Q: The target is an N-acetyltransferase domain-containing protein from Pseudomonadota: MNPARDGAAHGNRSDGAHMTPNTTNIDIRPATPADAPAIAAIHVASWQATYPGIMPAAFLAGLSVEKRTASWRHALDAGRPRVALAFAEGGPAGWIAYGPTRDIDKDRTWGEIEAIYLHPAHCGKGVGAALVDHACRALHDMGHEWVSLWVLFKNHRARAFYEREGFVAEDDIKTFEIEHTPIEEVRYWRALPW

The starting minibinder is: MEKIDVKEIIELLKENGIDVEKDPRFIDGLEAYEKNPEAFDELNKFAFIKVFINIKKHYPVLKDFDFSGMFDTDFEEILKEFIEFLKKKAQ

Co-folded model of the target and the binder:
Amino acid sequence: MNPARDGAAHGNRSDGAHMTPNTTNIDIRPATPADAPAIAAIHVASWQATYPGIMPAAFLAGLSVEKRTASWRHALDAGRPRVALAFAEGGPAGWIAYGPTRDIDKDRTWGEIEAIYLHPAHCGKGVGAALVDHACRALHDMGHEWVSLWVLFKNHRARAFYEREGFVAEDDIKTFEIEHTPIEEVRYWRALPW
Amino acid sequence: MEKIDVKEIIELLKENGIDVEKDPRFIDGLEAYEKNPEAFDELNKFAFIKVFINIKKHYPVLKDFDFSGMFDTDFEEILKEFIEFLKKKAQ
């Protein structure tokens, strides 16, 4: 089971808009259960770097790479969600989890990006955009016409990234509480081009 | 410590008109917890609680179940409270 629906990603700049193209080589492949430790390490590091001031400190401090590894191994063994792992500069740089929508108000033509997390050292280098392109192509190949994701309202970097990637925010804000702290999420969506 | 019985939870949900097959992640999460409770971490709990909140919006029978403080409560206790809630609604 993917433990998070936050869809958050560290920000990325647009590639190919510069006089000098970004030359970072980014390789993306499906994750296997053997990748669970790398996926978990990125997951915990990204949450602890991104969500101070948004999520309660005790919640973030309680995250465990060991437990997260076990959780990801189980999910990867089940093949649900699908996970792709990106490599840059010789190492794991980020990952994306995706699949059919989990939202009750959406039909089967909808896919979902369930989570994107980048290693903090690889933010702003095109890895996030490459992962989104990979997931959107895969979701289209699965027969989906639309894709949605949820992002924390206060995660302004991630929201800006999704808007640059062609996503549009819905008007509605979801609210829930963690340790008496209100947490707000907004759903973004876009069409899946071929 | 009482063991969580996923089949009982599934049966109670069906008795209350909740379509568990529409969101297999809910069942997947319960089964993962049943199989290995010690691997269940705070991110699993967070994701599961978000599924609960989303389901509540779509099923009137759940509108009175109180999710406040769930992050402060042990997950096993959350599930016990949920089971008892569903049993009362089935009466």

A: All structures and binding outcomes here come from computational prediction, not measurement.

Q: Is the target held more firmly with phenylalanine in place of binder Glu38, methionine in place of Phe46 and alanine in place of Asn54?

A: Phe46, in helix 3, nestles against target Trp47, Met55, Phe59, Phe176 and Ile178; the other two only graze the target. The predicted hold is far less firm, with no reliable binding arrangement. Losing the aromatic ring may matter, but its effect isn't isolated.

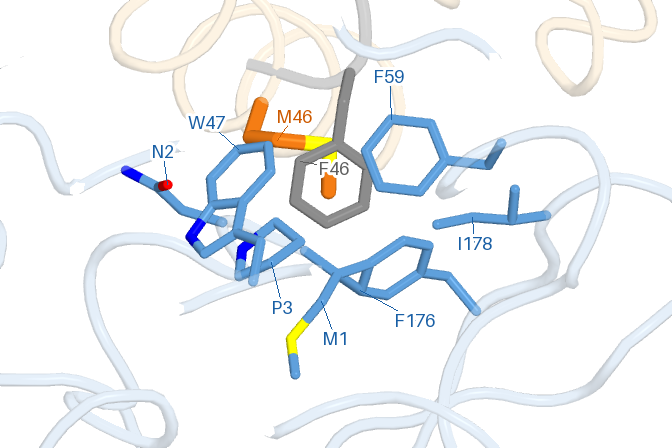
Methionine (orange) in place of Phe46 (gray), with target residues including Trp47, Phe59 and Phe176 (blue). In every panel, a dashed line is a polar contact in that particular model; the text follows the consensus of the predictions, so the two can differ.

Q: Good or bad for binding: methionine in place of Phe40 and asparagine in place of Asp41?

A: In this binder loop, Phe40 makes little contact, while Asp41 rests against target Lys67 and forms a salt bridge with Arg68. Very bad, by prediction. The binder's placement becomes uncertain, plausibly because a neutral amide suits that positive patch poorly.

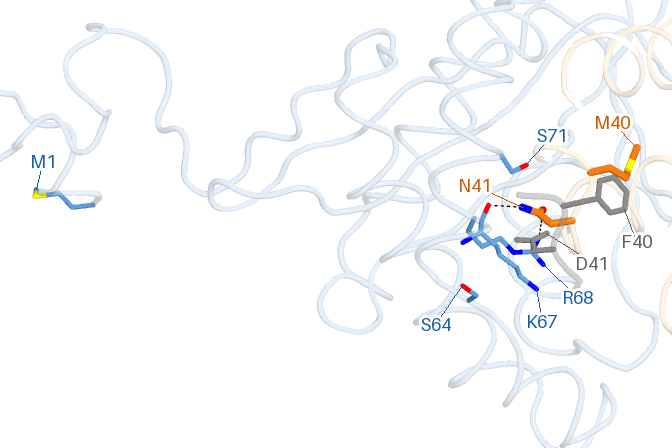
Methionine and asparagine in place of Phe40 and Asp41, near target Lys67 and Arg68.

Q: Keep, cut or indifferent: asparagine in place of Asp41, now with glutamate in place of Asp72?

A: Asp41 pairs with target Arg68, and Asp72, in helix 4, lies near the similarly charged target Glu179. Cut; predicted binding worsens sharply, leaving no dependable complex. The recurring change at Asp41 is suspect, though neither variant tests it alone.

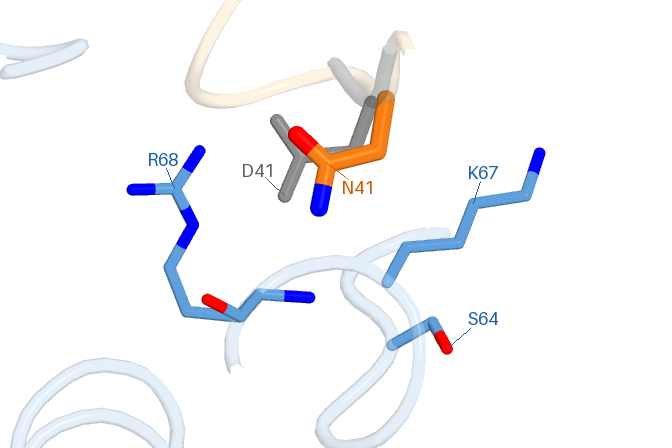
Asparagine in place of Asp41, overlaid on the earlier design's pose beside target Lys67 and Arg68.

Q: Is histidine in place of Glu38 deleterious?

A: This loop glutamate only brushes target Lys67. Yes, it is predicted to be highly deleterious, and no convincing arrangement emerges. So slight a contact doesn't explain the loss.

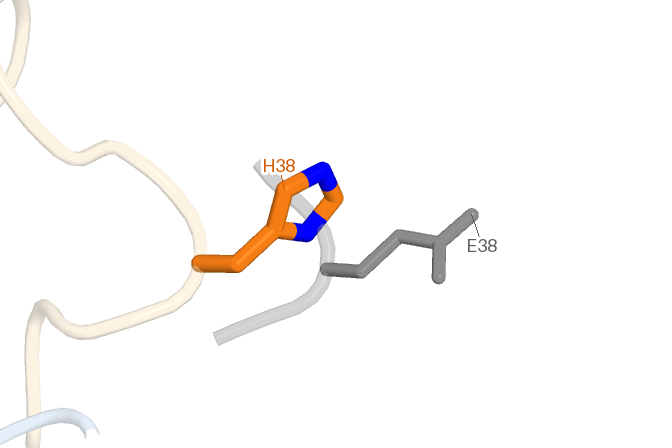
Histidine in place of Glu38, with no target residue close enough to draw.

Q: Is binding gained or reduced with proline in place of Arg25 and glutamine in place of Glu38?

A: Arg25, in helix 2, lies against target Arg102 and hydrogen-bonds to its backbone despite their like charges; Glu38 grazes target Lys67. Predicted binding is reduced, and the new contacts are uncertain. Proline cannot donate that hydrogen bond and may disturb the helix, but either change could be responsible.

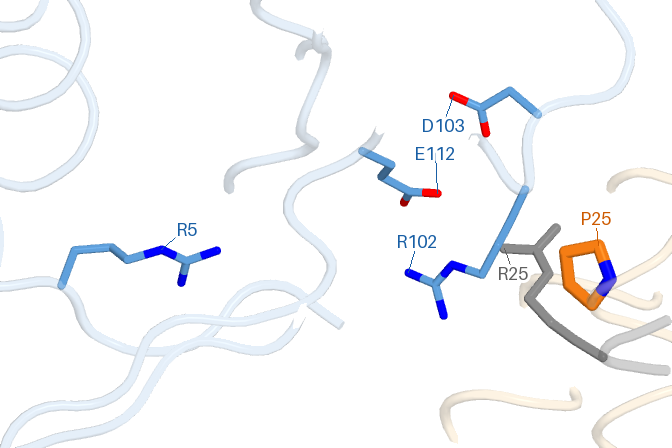
Proline in place of Arg25, near target Arg102 and Asp103.

Q: Could you say whether asparagine in place of Asp28 is favourable?

A: Asp28, in helix 2, forms a salt bridge with target Arg80. No, it is computed to be strongly unfavourable, and the binder cannot be placed reliably. Asparagine is nearly the same shape, which suggests that the charge matters.

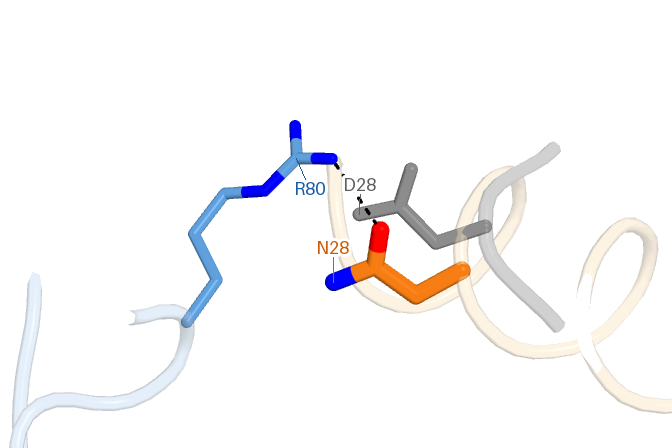
Asparagine in place of Asp28, beside target Arg80.

Q: Does glutamine in place of Lys50 hold the target more firmly than the reference, still the starting design?

A: Lys50, in helix 3, leans on target Phe176 and forms a salt bridge with Glu185. Yes, more firmly in the prediction, so this becomes the reference. Glutamine retains the Phe176 contact and hydrogen-bonds to target Lys174 and Glu185. Binder Ile49, Ile53 and Asn54 also gain contacts, although Phe46 leaves target Phe59. A neutral amide may fit comfortably between the target's opposite charges.

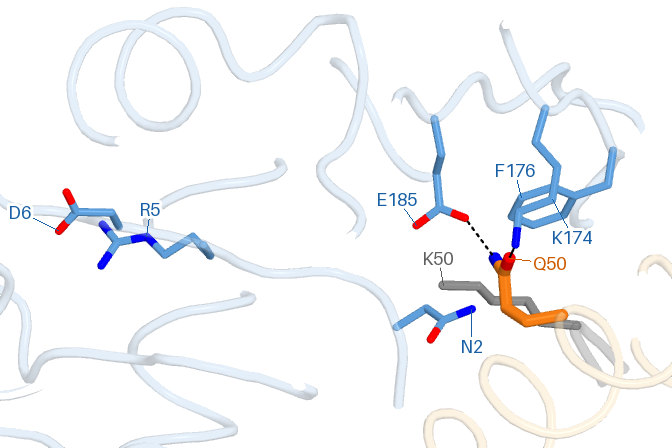
Glutamine in place of Lys50, with target Lys174, Phe176 and Glu185.

Q: Good or bad: leucine in place of Ala32?

A: Ala32, in helix 2, has no consistent target contact. Good, by prediction, and it joins the reference. Leucine reaches target Ser71 and His74, probably filling space that alanine's methyl group leaves open beside that target helix.

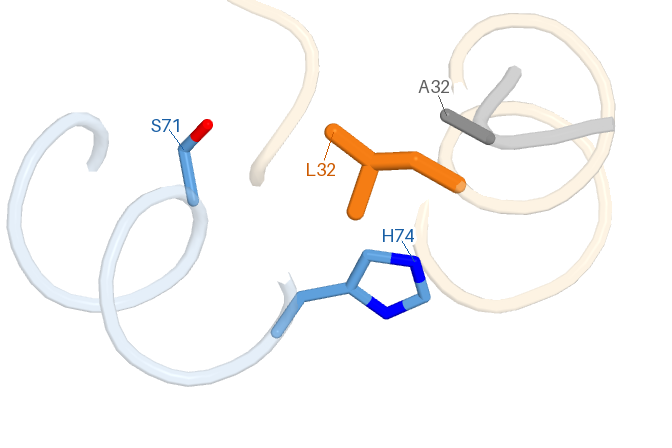
Leucine in place of Ala32, beside target Ser71 and His74.

Q: What's your call on arginine in place of Lys35, aspartate in place of Glu38 and isoleucine in place of Phe71?

A: Lys35 and Glu38 skim target His74 and Lys67 respectively; Phe71, in helix 4, presses against target Phe59 and Ile178. Cut; modelled binding worsens greatly. Isoleucine keeps Ile178 but loses Phe59, and binder Phe46 loses target Trp47, although Asp72 gains a hydrogen bond to the backbone of target Glu179. Poorer hydrophobic packing is a plausible cause, but position 38 is sensitive too.

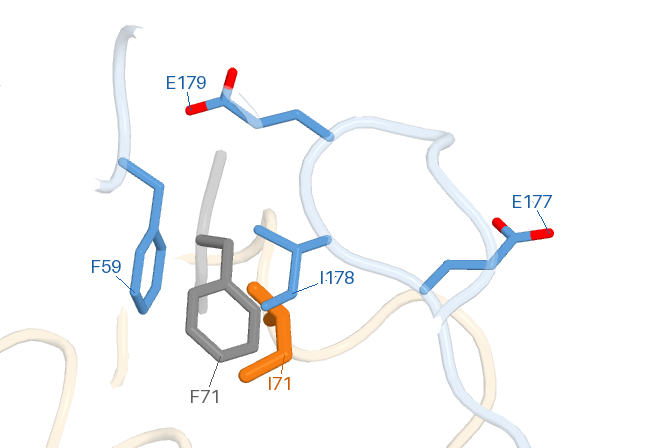
Isoleucine in place of Phe71, near target Phe59 and Ile178.

Q: Is it deleterious to put lysine in place of His58, tyrosine in place of Met70 and proline in place of Phe71?

A: His58 touches target Ile104, Met70 has no lasting contact, and Phe71 spans target Phe59 and Ile178. Yes, deleterious in the prediction. Lysine preserves the Ile104 contact and tyrosine adds none, while proline trades both hydrophobic partners for target Glu179. Binder Gln50 also loses its hydrogen bond to target Lys174. The missing ring or a disturbed helix 4 could contribute.

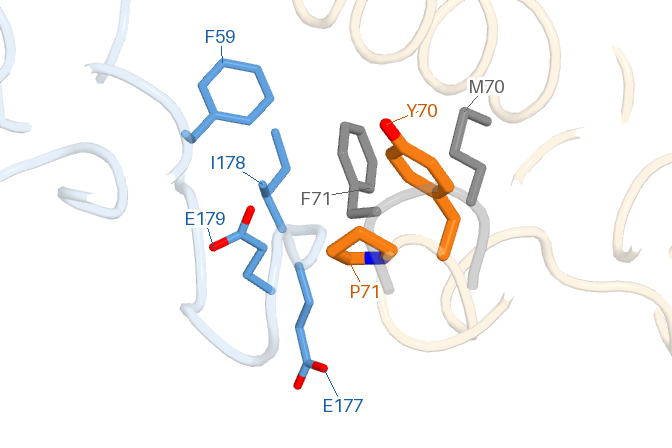
Tyrosine and proline in place of Met70 and Phe71, near target Phe59, Ile178 and Glu179.

Q: Is binding gained or reduced with serine in place of Asp72?

A: In the reference, Asp72 hydrogen-bonds to target His180. Neither; predicted binding is about the same, and aspartate stays. Serine makes no persistent contact, so that bond seems dispensable.

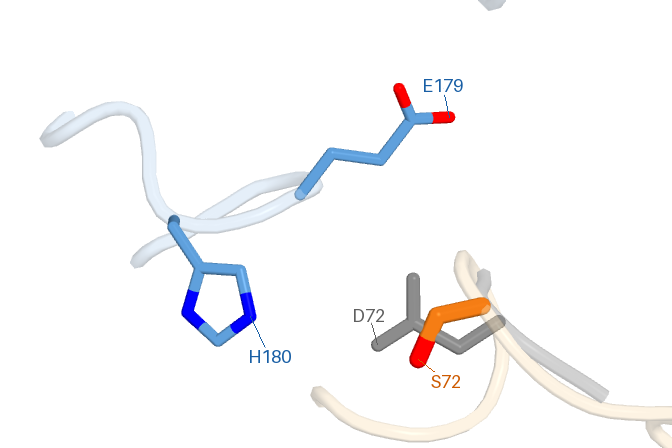
Serine in place of Asp72, near target Glu179 and His180.

Q: Is it favourable to put leucine in place of Asp23, aspartate in place of Ala47 and lysine in place of Gln50?

A: Neither Asp23 nor Ala47 engages the target steadily; Gln50 hydrogen-bonds to target Lys174 and touches Phe176. Yes, favourable as modelled, and all three enter the reference. Leu23 brushes target Ile104, and Asp47 brushes target Arg102. Lys50 keeps the Phe176 contact and restores the salt bridge to target Glu185, but sits near the positive Arg102. Asp47 might ease that repulsion, helping reconcile this result with glutamine's earlier advantage, though no single change can be credited.

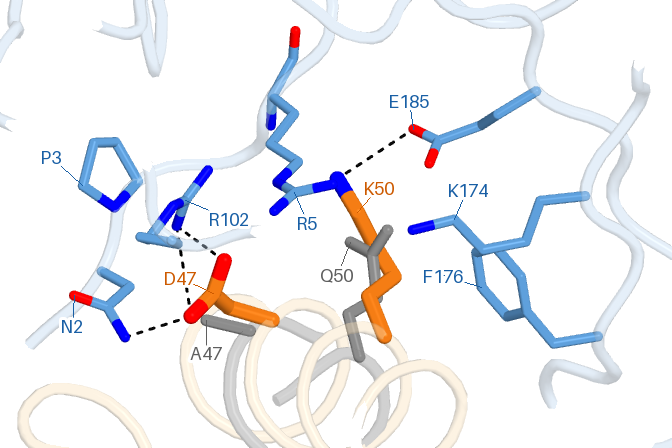
Aspartate and lysine in place of Ala47 and Gln50, with target Arg102, Phe176 and Glu185.

Q: Does asparagine in place of Asp72 give a firmer hold than the reference?

A: Asp72 rests against target His180 and hydrogen-bonds to it. No, the expected hold is about as firm, so the reference stands. Asparagine scarcely meets His180, again suggesting that this contact contributes little.

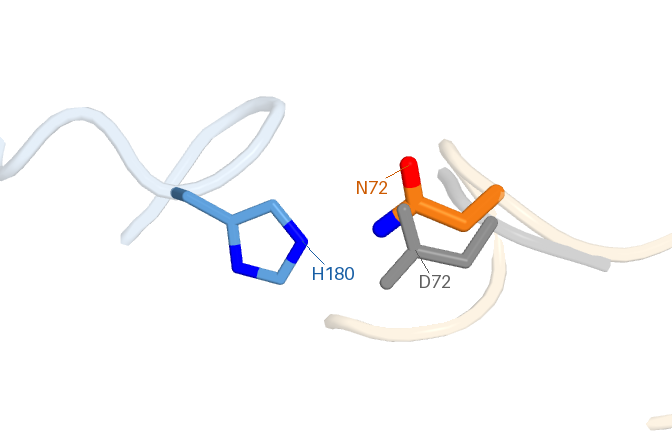
Asparagine in place of Asp72, beside target His180.

Q: Good or bad: serine in place of Asn44, tyrosine in place of Phe46 and leucine in place of Lys50?

A: Along helix 3, Asn44 hydrogen-bonds to target Arg68 and Ser71, Phe46 occupies the hydrophobic patch, and Lys50 pairs with target Glu185. Neither good nor bad in the prediction, and none is carried forward. Serine keeps both hydrogen bonds. Tyrosine adds packing with target Phe59 and Ile183 and a hydrogen bond to Glu185, while leucine stays against target Phe176 without the salt bridge. Gains and losses may cancel.

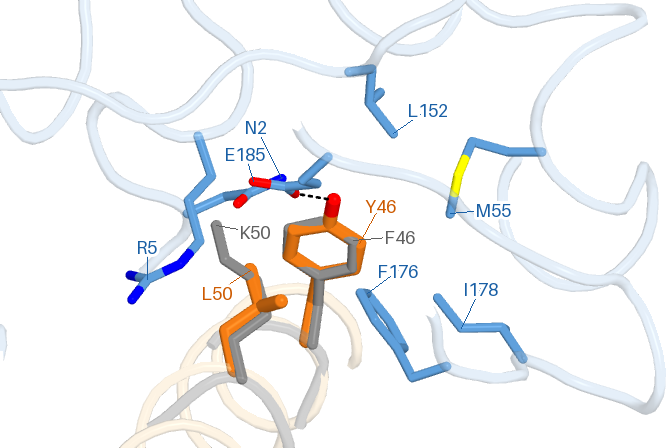
Tyrosine and leucine in place of Phe46 and Lys50, with target Phe176, Ile178 and Glu185.

Q: Keep, cut or indifferent: glutamate in place of Asp28, and arginine in place of both Glu38 and Asp47?

A: Asp28 pairs with target Arg80; Glu38 and Asp47 lightly touch target Lys67 and Arg102 respectively. Cut; computed binding worsens. Glutamate preserves the salt bridge, but Arg38 grazes Lys67, Arg47 sits near Arg102, and binder Ile49 loses target Phe176. Bringing positive charges toward positive target residues is a likely liability.

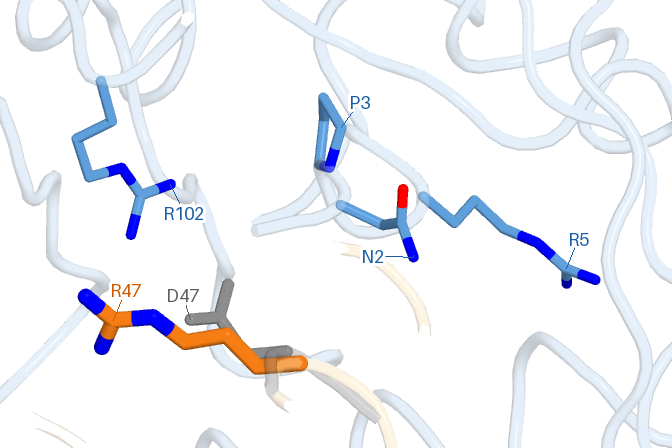
Arginine in place of Asp47, near target Arg5 and Arg102.

Q: Is methionine in place of Val51, with glutamate in place of Lys57, deleterious?

A: Neither original residue, both in helix 3, has a stable target contact. No; the pair is predicted to be advantageous and joins the reference. Glu57 forms a salt bridge with target Lys174, while Met51 just reaches target Arg102. Binder Asn54 gains contact with target Asp103 and a hydrogen bond to the backbone of Ile104. The charge reversal offers a plausible explanation, though methionine may contribute.

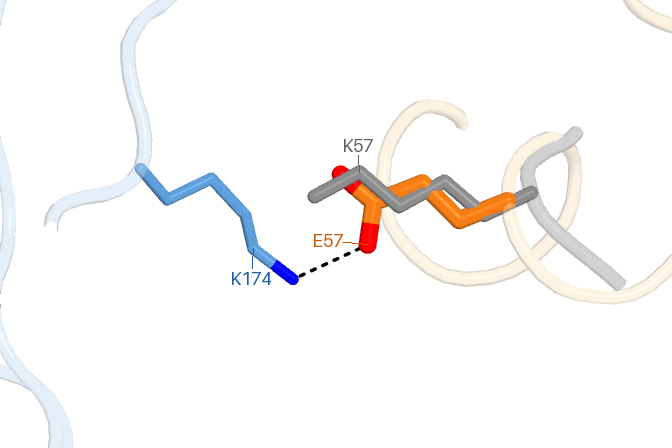
Glutamate in place of Lys57, beside target Lys174.

Q: Which design ranks best overall?

A: That variant, predicted to bind far better than the start. It carries Leu23, Leu32, Asp47, Met51 and Glu57, with Lys50 restored: MEKIDVKEIIELLKENGIDVEKLPRFIDGLELYEKNPEAFDELNKFDFIKMFINIKEHYPVLKDFDFSGMFDTDFEEILKEFIEFLKKKAQ

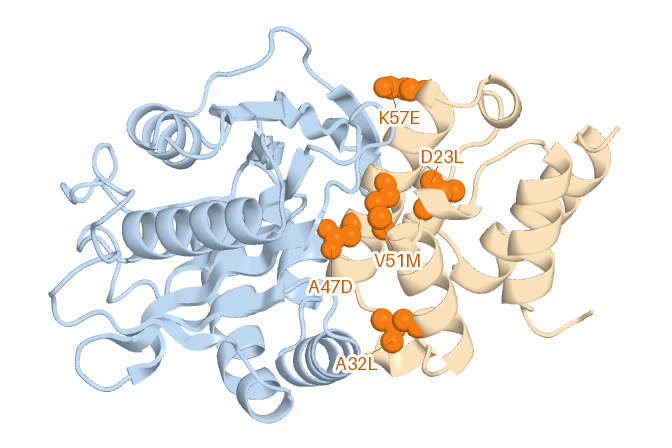
The final complex, with the target pale blue, the binder pale orange and side chains differing from the start as orange spheres.

Q: What does this target want from a binder?

A: The predictions favour a hydrophobic centre, with binder Leu43 and aromatic rings at 46 and 71 covering the patch formed by target Trp47, Phe59, Phe176 and Ile178, plus leucine at 32 against target His74. Around it, they favour acidic side chains at 28, 41 and 57, facing target Arg80, Arg68 and Lys174 respectively, and a small hydrogen-bonding residue at 44. Binder position 50 accommodates glutamine or lysine, depending perhaps on its neighbours, and 72 tolerates serine or asparagine.

They argue against neutralising Asp28 or replacing Glu38, despite the latter's slight contact. Less certainly, since these changes come in combinations, they also disfavour neutralising Asp41, removing the rings at 46 or 71, proline at 25 and positive charge at 47.